Engineer: What is the target, and where does the binder sit?

Analyst: It is the addiction module toxin RelE from the Microgenomates group. The site spans an early strand, a loop and the helices that follow. Nothing here is measured in a lab: the structures are predicted, and each effect is judged from the predicted interface.

Engineer: Here is the target: MFKYEFTSKSLKQLRKLDRNIQFKIINKLDEICSHEKLSANANIEHLTNFKIGEYRTRIGNYRIIFDLENDTLVILKVGHRKDVYK

And the starting design, a 63-residue minibinder: QERIMSEEDRYLFRALVRHYMRRIDRQIEEGSPEALREAGDTFAELPDFVRTFLARVAREAAQ

The two are predicted to dock like this:
């Protein structure tokens, strides 16, 4: 099974969002990590040529950018789509 | 009586506290001088997170 971790930066980004959005993000990450394979999860995209991270998933207008290190999703950025790619 | 903290708020609160504790545990396990300093910094963030989170819940319940 997978685990996820926020960095100090991405945790600050998460905490600035509305609590209902924070809950949806956490719930999505828990769901992604409940599967034996990352590929079993819908809406995970491999980001080739993006400097911000290796993978993206989304919830509505919000994006989660992460790297995969062993069995851990290292959350690099969270935020509204208009903000997260900066 | 009415509780002011939703199931979603309780879930979120527990998840974030667990995040801080897991991070501290890994930093202690790594054990370098830098990692131990970082563990102390991570632990120091907990009281502020708890205070801020609960104050926000209480403020919104009073509206």
């Amino acid at each position: 099974m997978f685990k996820y971790e926020f960095t100090s930066k991405s945790l600050k980004q998460l905490r600035k969002l509305d609590r209902n959005i924070q809950f949806k993000i956490i719930n999505k990450l828990d769901e992604i990590c409940s599967h034996e394979k990352l590929s079993a999860n819908a809406n995970i995209e491999h980001l080739t040529n993006f400097k911000i991270g290796e993978y993206r998933t989304r919830i509505g207008n919000y994006r989660i950018i992460f790297d995969l290190e062993n069995d851990t999703l290292v959350i690099l950025k969270v935020g509204h789509r208009k903000d997260v790619y900066k | 009586q009415e509780r002011i903290m939703s199931e979603e708020d309780r879930y979120l609160f527990r998840a974030l506290v667990r995040h801080y504790m897991r991070r501290i545990d890994r930093q202690i396990e790594e054990g370098s001088p830098e990692a131990l300093r970082e563990a102390g910094d991570t632990f120091a963030e907990l009281p502020d997170f708890v205070r801020t989170f609960l104050a926000r819940v209480a403020r919104e319940a009073a509206q």

The first step makes four swaps. Y11K and H19Q are in helix 1, where Y11 touches target F23, I26 and D30, and H19 lies against target E5, F6 and L11. In helix 2, P47V has no lasting contact to lose, and T52E replaces a threonine grazing target R15.

Analyst: Computed binding goes up sharply, making this the best design so far. K11 stays on target F23, hydrogen-bonds to N27 and forms a salt bridge with D30. Q19 hydrogen-bonds to the backbone of target Y4 and F6, and E52 pairs with target R15. Better polar matching probably helps, though no swap can take sole credit.

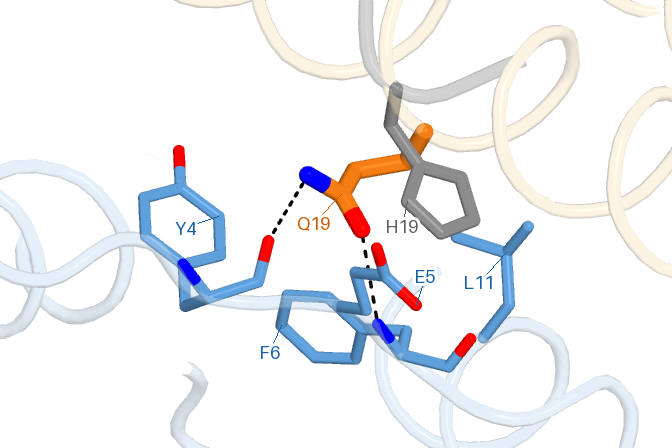
H19Q near target Y4, E5, F6 and L11, with the old side chain gray, the new one orange and target residues blue. In every panel, a dashed line is a polar contact in that particular model; the discussion ignores those that don't recur across predictions.

Engineer: From there, what about L12V, Q19R, R23S and R56D? Besides Q19's backbone bonds, L12 rests on target R19 and Q22, R23 on target T7, and R56 on the like-charged target R19.

Analyst: That scores far below the best design so far, with no reliable placement for the binder. Shortening L12 and R23 while replacing the glutamine may remove too much support.

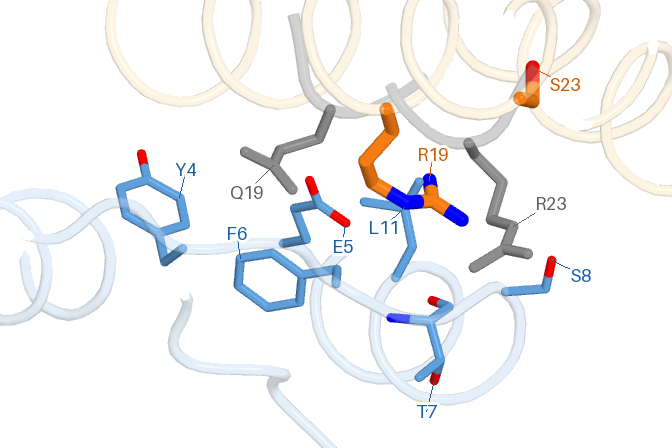
Q19R and R23S laid onto the earlier pose, beside target residues Y4 through S8 and L11.

Engineer: Next come Q19H, R56K and A58L. Q19 holds the target strand, R56 leans on target R19, and A58 has no steady partner.

Analyst: Computed binding drops steeply. H19 touches target E5 and F6 without the backbone bonds, K56 remains near a like charge, and L58 finds no partner. Glutamine's flexible amide, both donor and acceptor, likely suits that backbone better than a ring.

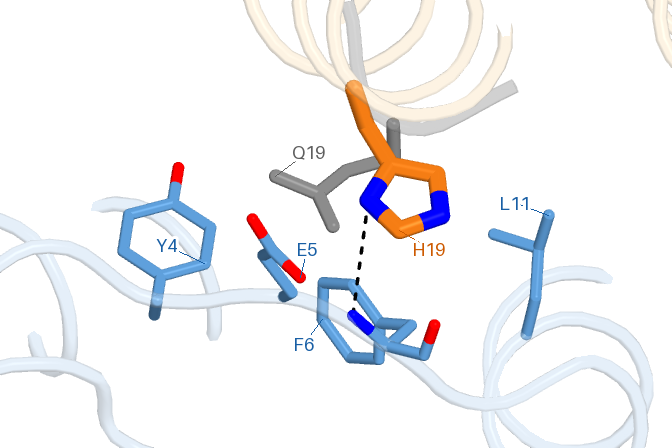
Q19H with target Y4, E5, F6 and L11.

Engineer: And K11I, R22D and E52S? The old residues form salt bridges with target D30, E5 and R15, respectively.

Analyst: The variant scores below the best design so far. I11 keeps only target F23, D22 loses contact, and S52 just brushes target R15. The lost charge pairs are a plausible cause.

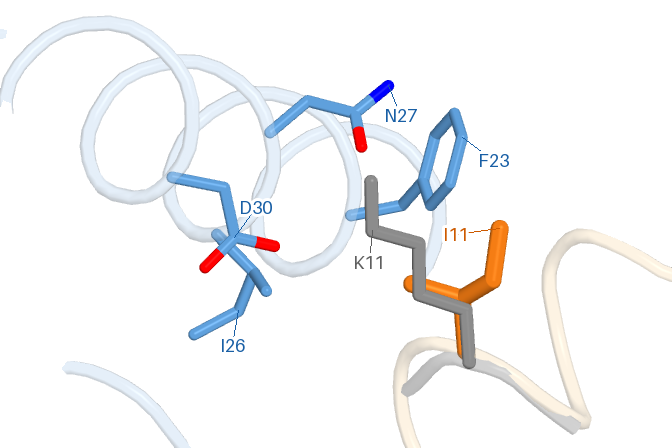
K11I with target F23, I26, N27 and D30.

Engineer: Take E8M, K11H and A15W in helix 1. E8 and K11 share target F23, and A15 sits against target I26.

Analyst: Computed binding goes down. M8 adds contact with target R19 and N20, and W15 spreads over target Y4, F6, L11, L14 and I26. But H11 lacks lysine's polar links, and binder Q19 loses its backbone bonds, perhaps crowded out by the tryptophan.

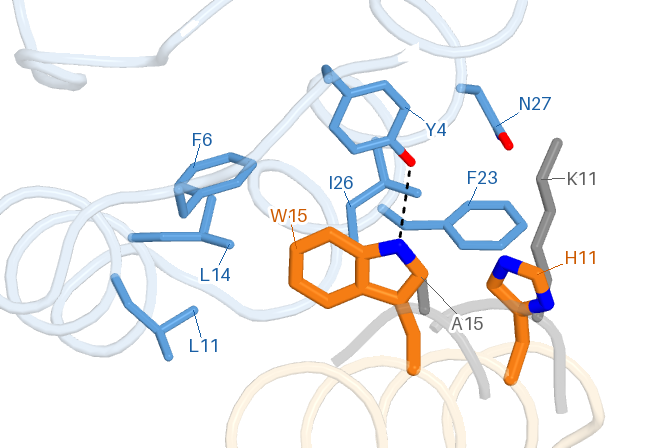
A15W and K11H among target Y4, F6, L11, L14, F23, I26 and N27.

Engineer: How do E8I, R22E and R56Q fare? The originals contact target F23, E5 and R19, in that order.

Analyst: They score far below the best design so far. I8 still meets target F23 and Q56 skims target R19, but E22 puts a negative charge beside target E5. Turning attraction into repulsion is the likeliest problem.

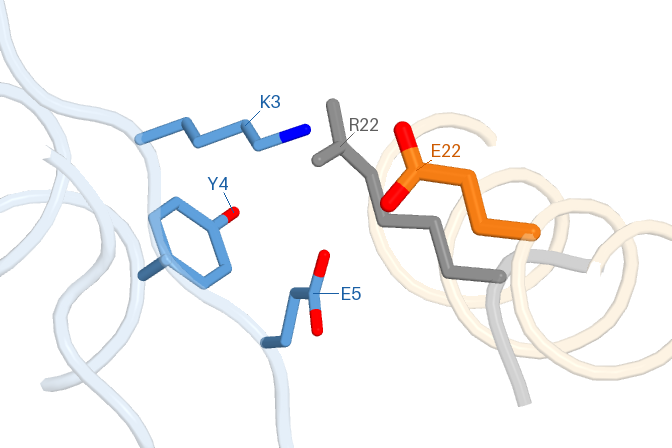
R22E with target K3, Y4 and E5.

Engineer: Now R26L, S32T and L36I. R26 pairs with target E5, while S32 in the loop and L36 in helix 2 have no steady target contact.

Analyst: Computed binding goes up, and this becomes the best design so far. L26 only grazes target E5, which still pairs with binder R22, and T32 and I36 stay off the interface. The contacts don't explain the gain.

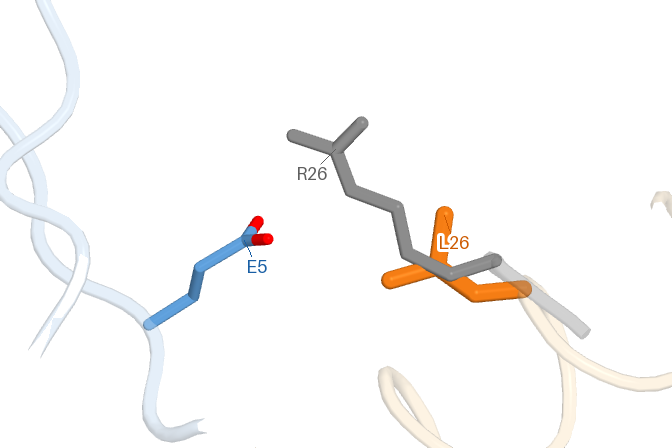
R26L beside target E5.

Engineer: On that design, consider E8M, L12N, L16I and R23L. E8 touches target F23, and L12 covers target R19, Q22 and F23. L16 lightly meets the helix around target L14, and R23 touches target T7 and hydrogen-bonds to S8.

Analyst: Computed binding plunges, and no pose is trustworthy. A polar residue at binder position 12 may weaken the packing, and leucine cannot supply R23's hydrogen bond.

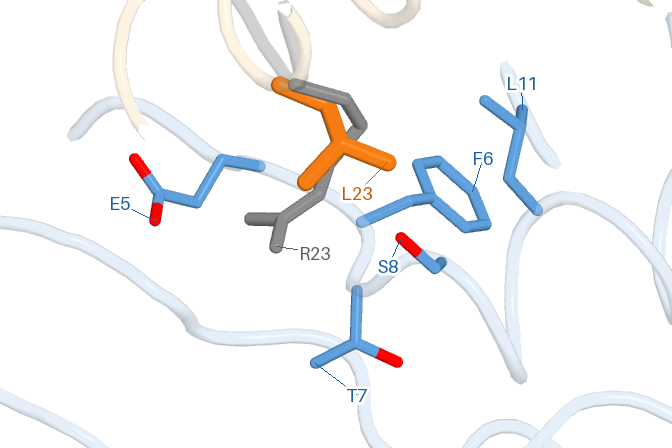
R23L laid onto the earlier pose, near target E5 through S8 and L11.

Engineer: What of L12Q, E52I, F53H and R56Y? L12 has those same contacts, E52 pairs with target R15, F53 brushes target R19, and R56 rests on it.

Analyst: This scores far below the best design so far, again without a dependable pose. Losing both leucine's hydrophobic surface and a salt bridge could account for it.

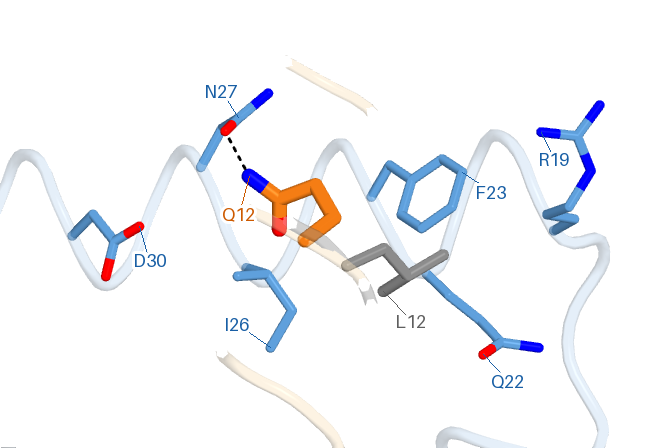
L12Q with target R19, Q22, F23, I26, N27 and D30.

Engineer: Then E8V, Q19I, R23I and E60K. E8 touches target F23, Q19 bonds to target F6's backbone, R23 bonds to target S8, and E60 pairs with target R19.

Analyst: There is a large fall in computed binding. V8 keeps its contact and both isoleucines reach target L11, but those hydrogen bonds vanish and K60 has no partner. Hydrophobic contact apparently cannot replace the polar links.

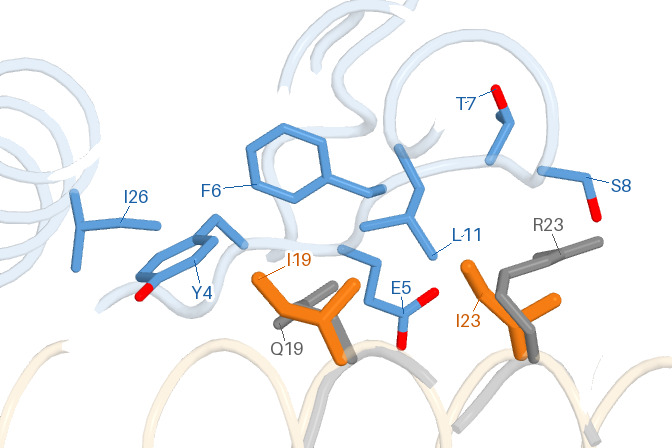
Q19I and R23I with target Y4 through S8, L11 and I26.

Engineer: Suppose the swaps are E8Q, Q19K, E52N and F53H. The old residues meet target F23, F6, R15 and R19, respectively.

Analyst: The design scores far below the best so far, and its placement is uncertain. Lysine cannot accept a hydrogen bond as glutamine can, and asparagine lacks the charge to pair with target R15. Either might matter.

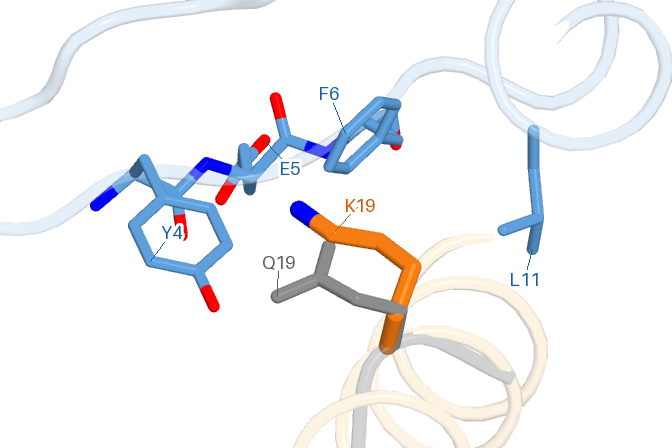
Q19K laid onto the earlier pose, near target Y4, E5, F6 and L11.

Engineer: How about Y20F, Q27I and E45D? Y20 lies on target L11 and hydrogen-bonds to R15, Q27 grazes target S8, and E45 pairs with target K12.

Analyst: Computed binding goes far down. F20 and I27 hold no steady contact, D45 loses the salt bridge, and binder K11 lets go of target D30. Tyrosine's hydroxyl may help seat helix 1, but it isn't tested alone.

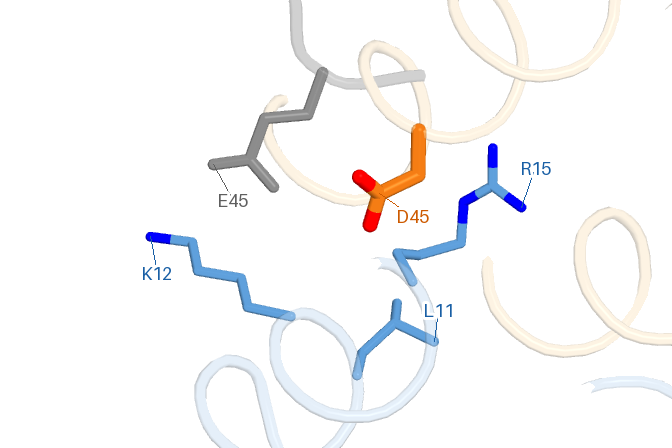
E45D with target L11, K12 and R15.

Engineer: Next are L16F, R56L and E60D. L16 lightly touches target L11, L14, R15 and Q22, while R56 and E60 both meet target R19.

Analyst: Computed binding holds about level, so the swaps aren't kept. F16 fits more closely against those same residues, L56 skims target R19, and D60 keeps the salt bridge. The extra packing brings no evident net gain.

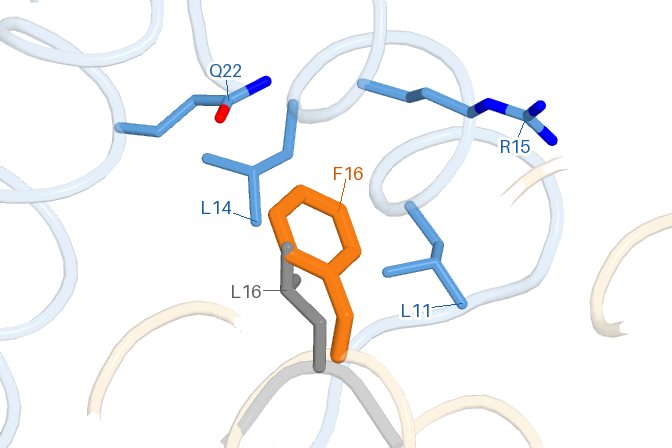
L16F with target L11, L14, R15 and Q22.

Engineer: And Q27A, E45D and R56M, at residues meeting target S8, K12 and R19?

Analyst: That scores about even, leaving the best design so far in place. M56 rests on target R19, A27 loses contact, D45 gives up its salt bridge, and binder R23 loses its bond to target S8. Those links look dispensable here, which points to Y20F or Q27I for the earlier drop with E45D.

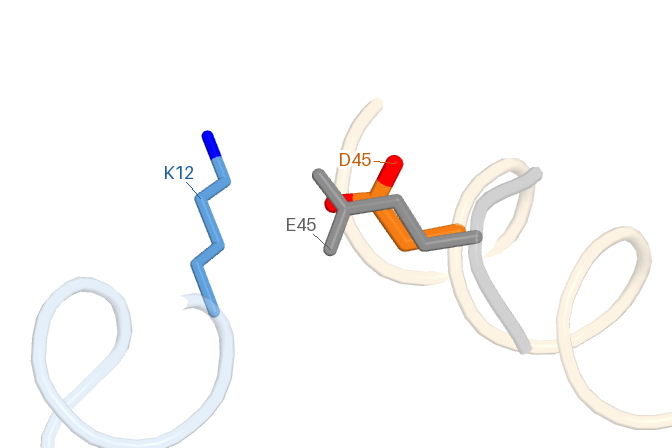
E45D beside target K12.

Engineer: Take E8N, R22K and R56Q. E8 touches target F23, R22 pairs with target E5, and R56 lies on target R19.

Analyst: Computed binding goes down. N8 keeps its contact and Q56 makes only a faint one. K22 touches target E5 without a salt bridge, so arginine's reach and shape may matter along with its charge.

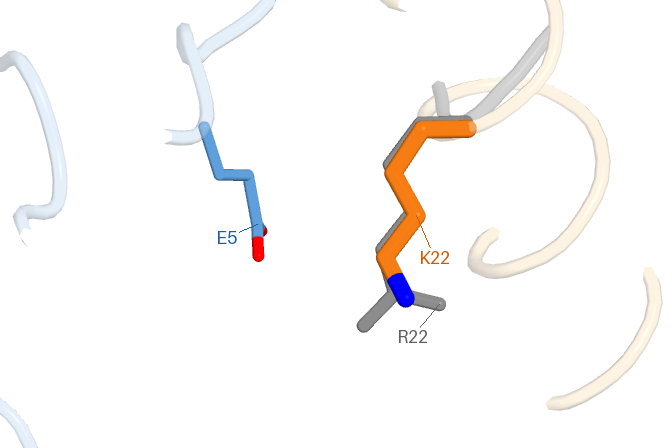
R22K beside target E5.

Engineer: What happens with K11Y, Q27A and R56E? K11 contacts target F23, N27 and D30, Q27 grazes target S8, and R56 adjoins target R19.

Analyst: It scores below the best design so far, even though E56 pairs with target R19. A27 has no partner. Y11 covers target F23 and I26 and hydrogen-bonds to D30, but lacks the salt bridge and the N27 bond, and binder Y20 loses its bond to target R15. These losses may outweigh the new pair.

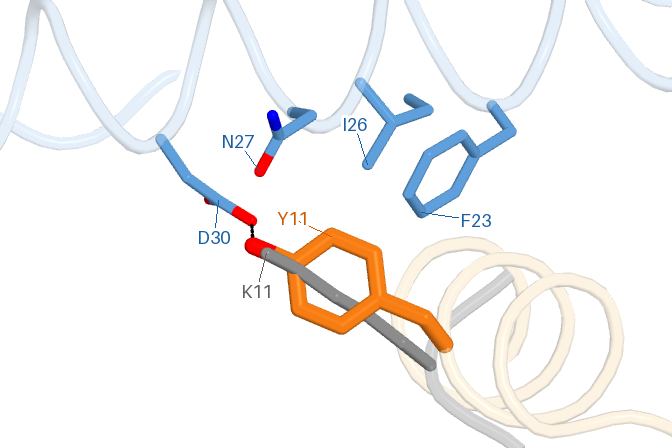
K11Y with target F23, I26, N27 and D30.

Engineer: Now D9S, K11R and F53W. D9 and F53 both brush target R19, and K11 again holds target F23, N27 and D30.

Analyst: Computed binding declines. W53 settles on target R19, but S9 loses touch and binder E60's salt bridge disappears. R11 keeps only the bond to target N27, suggesting that lysine's fit counts as well as its charge.

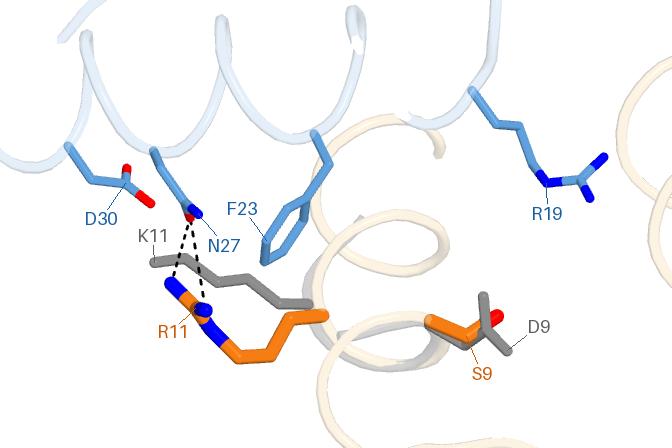
K11R and D9S with target R19, F23, N27 and D30.

Engineer: Consider E8F, R23K, F49L and E52Y. E8 touches target F23, R23 meets target T7 and S8, and F49 and E52 both engage target R15.

Analyst: The result scores far below the best design so far, with no convincing pose. Removing both the ring and the acid beside target R15 could be responsible, though the other swaps may contribute.

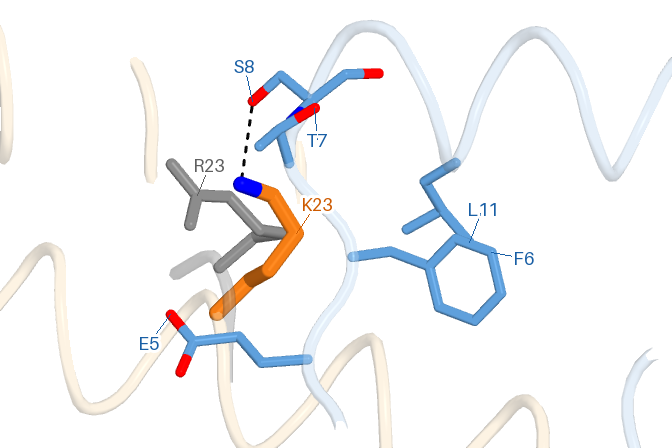
R23K with target E5 through S8 and L11.

Engineer: Which design comes out best overall?

Analyst: The seventh step's, carrying Y11K, H19Q, P47V, T52E, R26L, S32T and L36I. It scores far above the start, with a confidently predicted interface: QERIMSEEDRKLFRALVRQYMRRIDLQIEEGTPEAIREAGDTFAELVDFVREFLARVAREAAQ

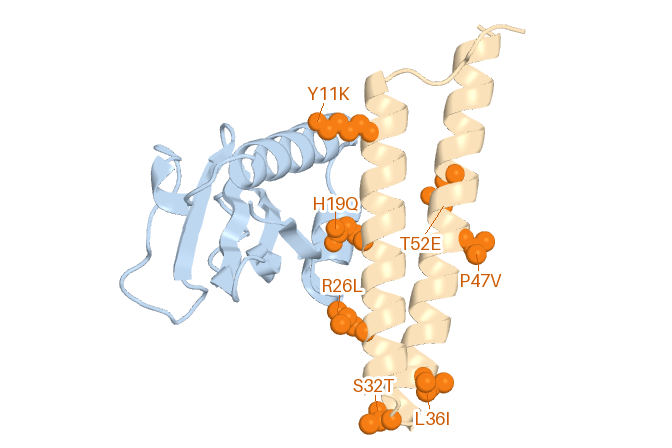
The final complex, with the target pale blue, the binder pale orange and side chains that differ from the start as orange spheres.

Engineer: So what does this target want from a binder?

Analyst: Swaps come in groups, so each preference is an inference. On helix 1, the predictions favor lysine at 11 for target N27 and D30, leucine at 12 against target R19, Q22 and F23, and glutamine at 19 for the strand's backbone. They also favor tyrosine at 20 for target L11 and R15, arginine at 22 for target E5, and arginine at 23 by the loop.

On helix 2, they favor phenylalanine at 49 and glutamate at 52 for target R15, and an acid at 60 for target R19. Binder positions 16, 45 and 56 appear more forgiving. The predictions argue against an acid facing target E5, great bulk at binder position 15, a smaller or polar residue at 12, and trading well-matched polar side chains for hydrophobic ones.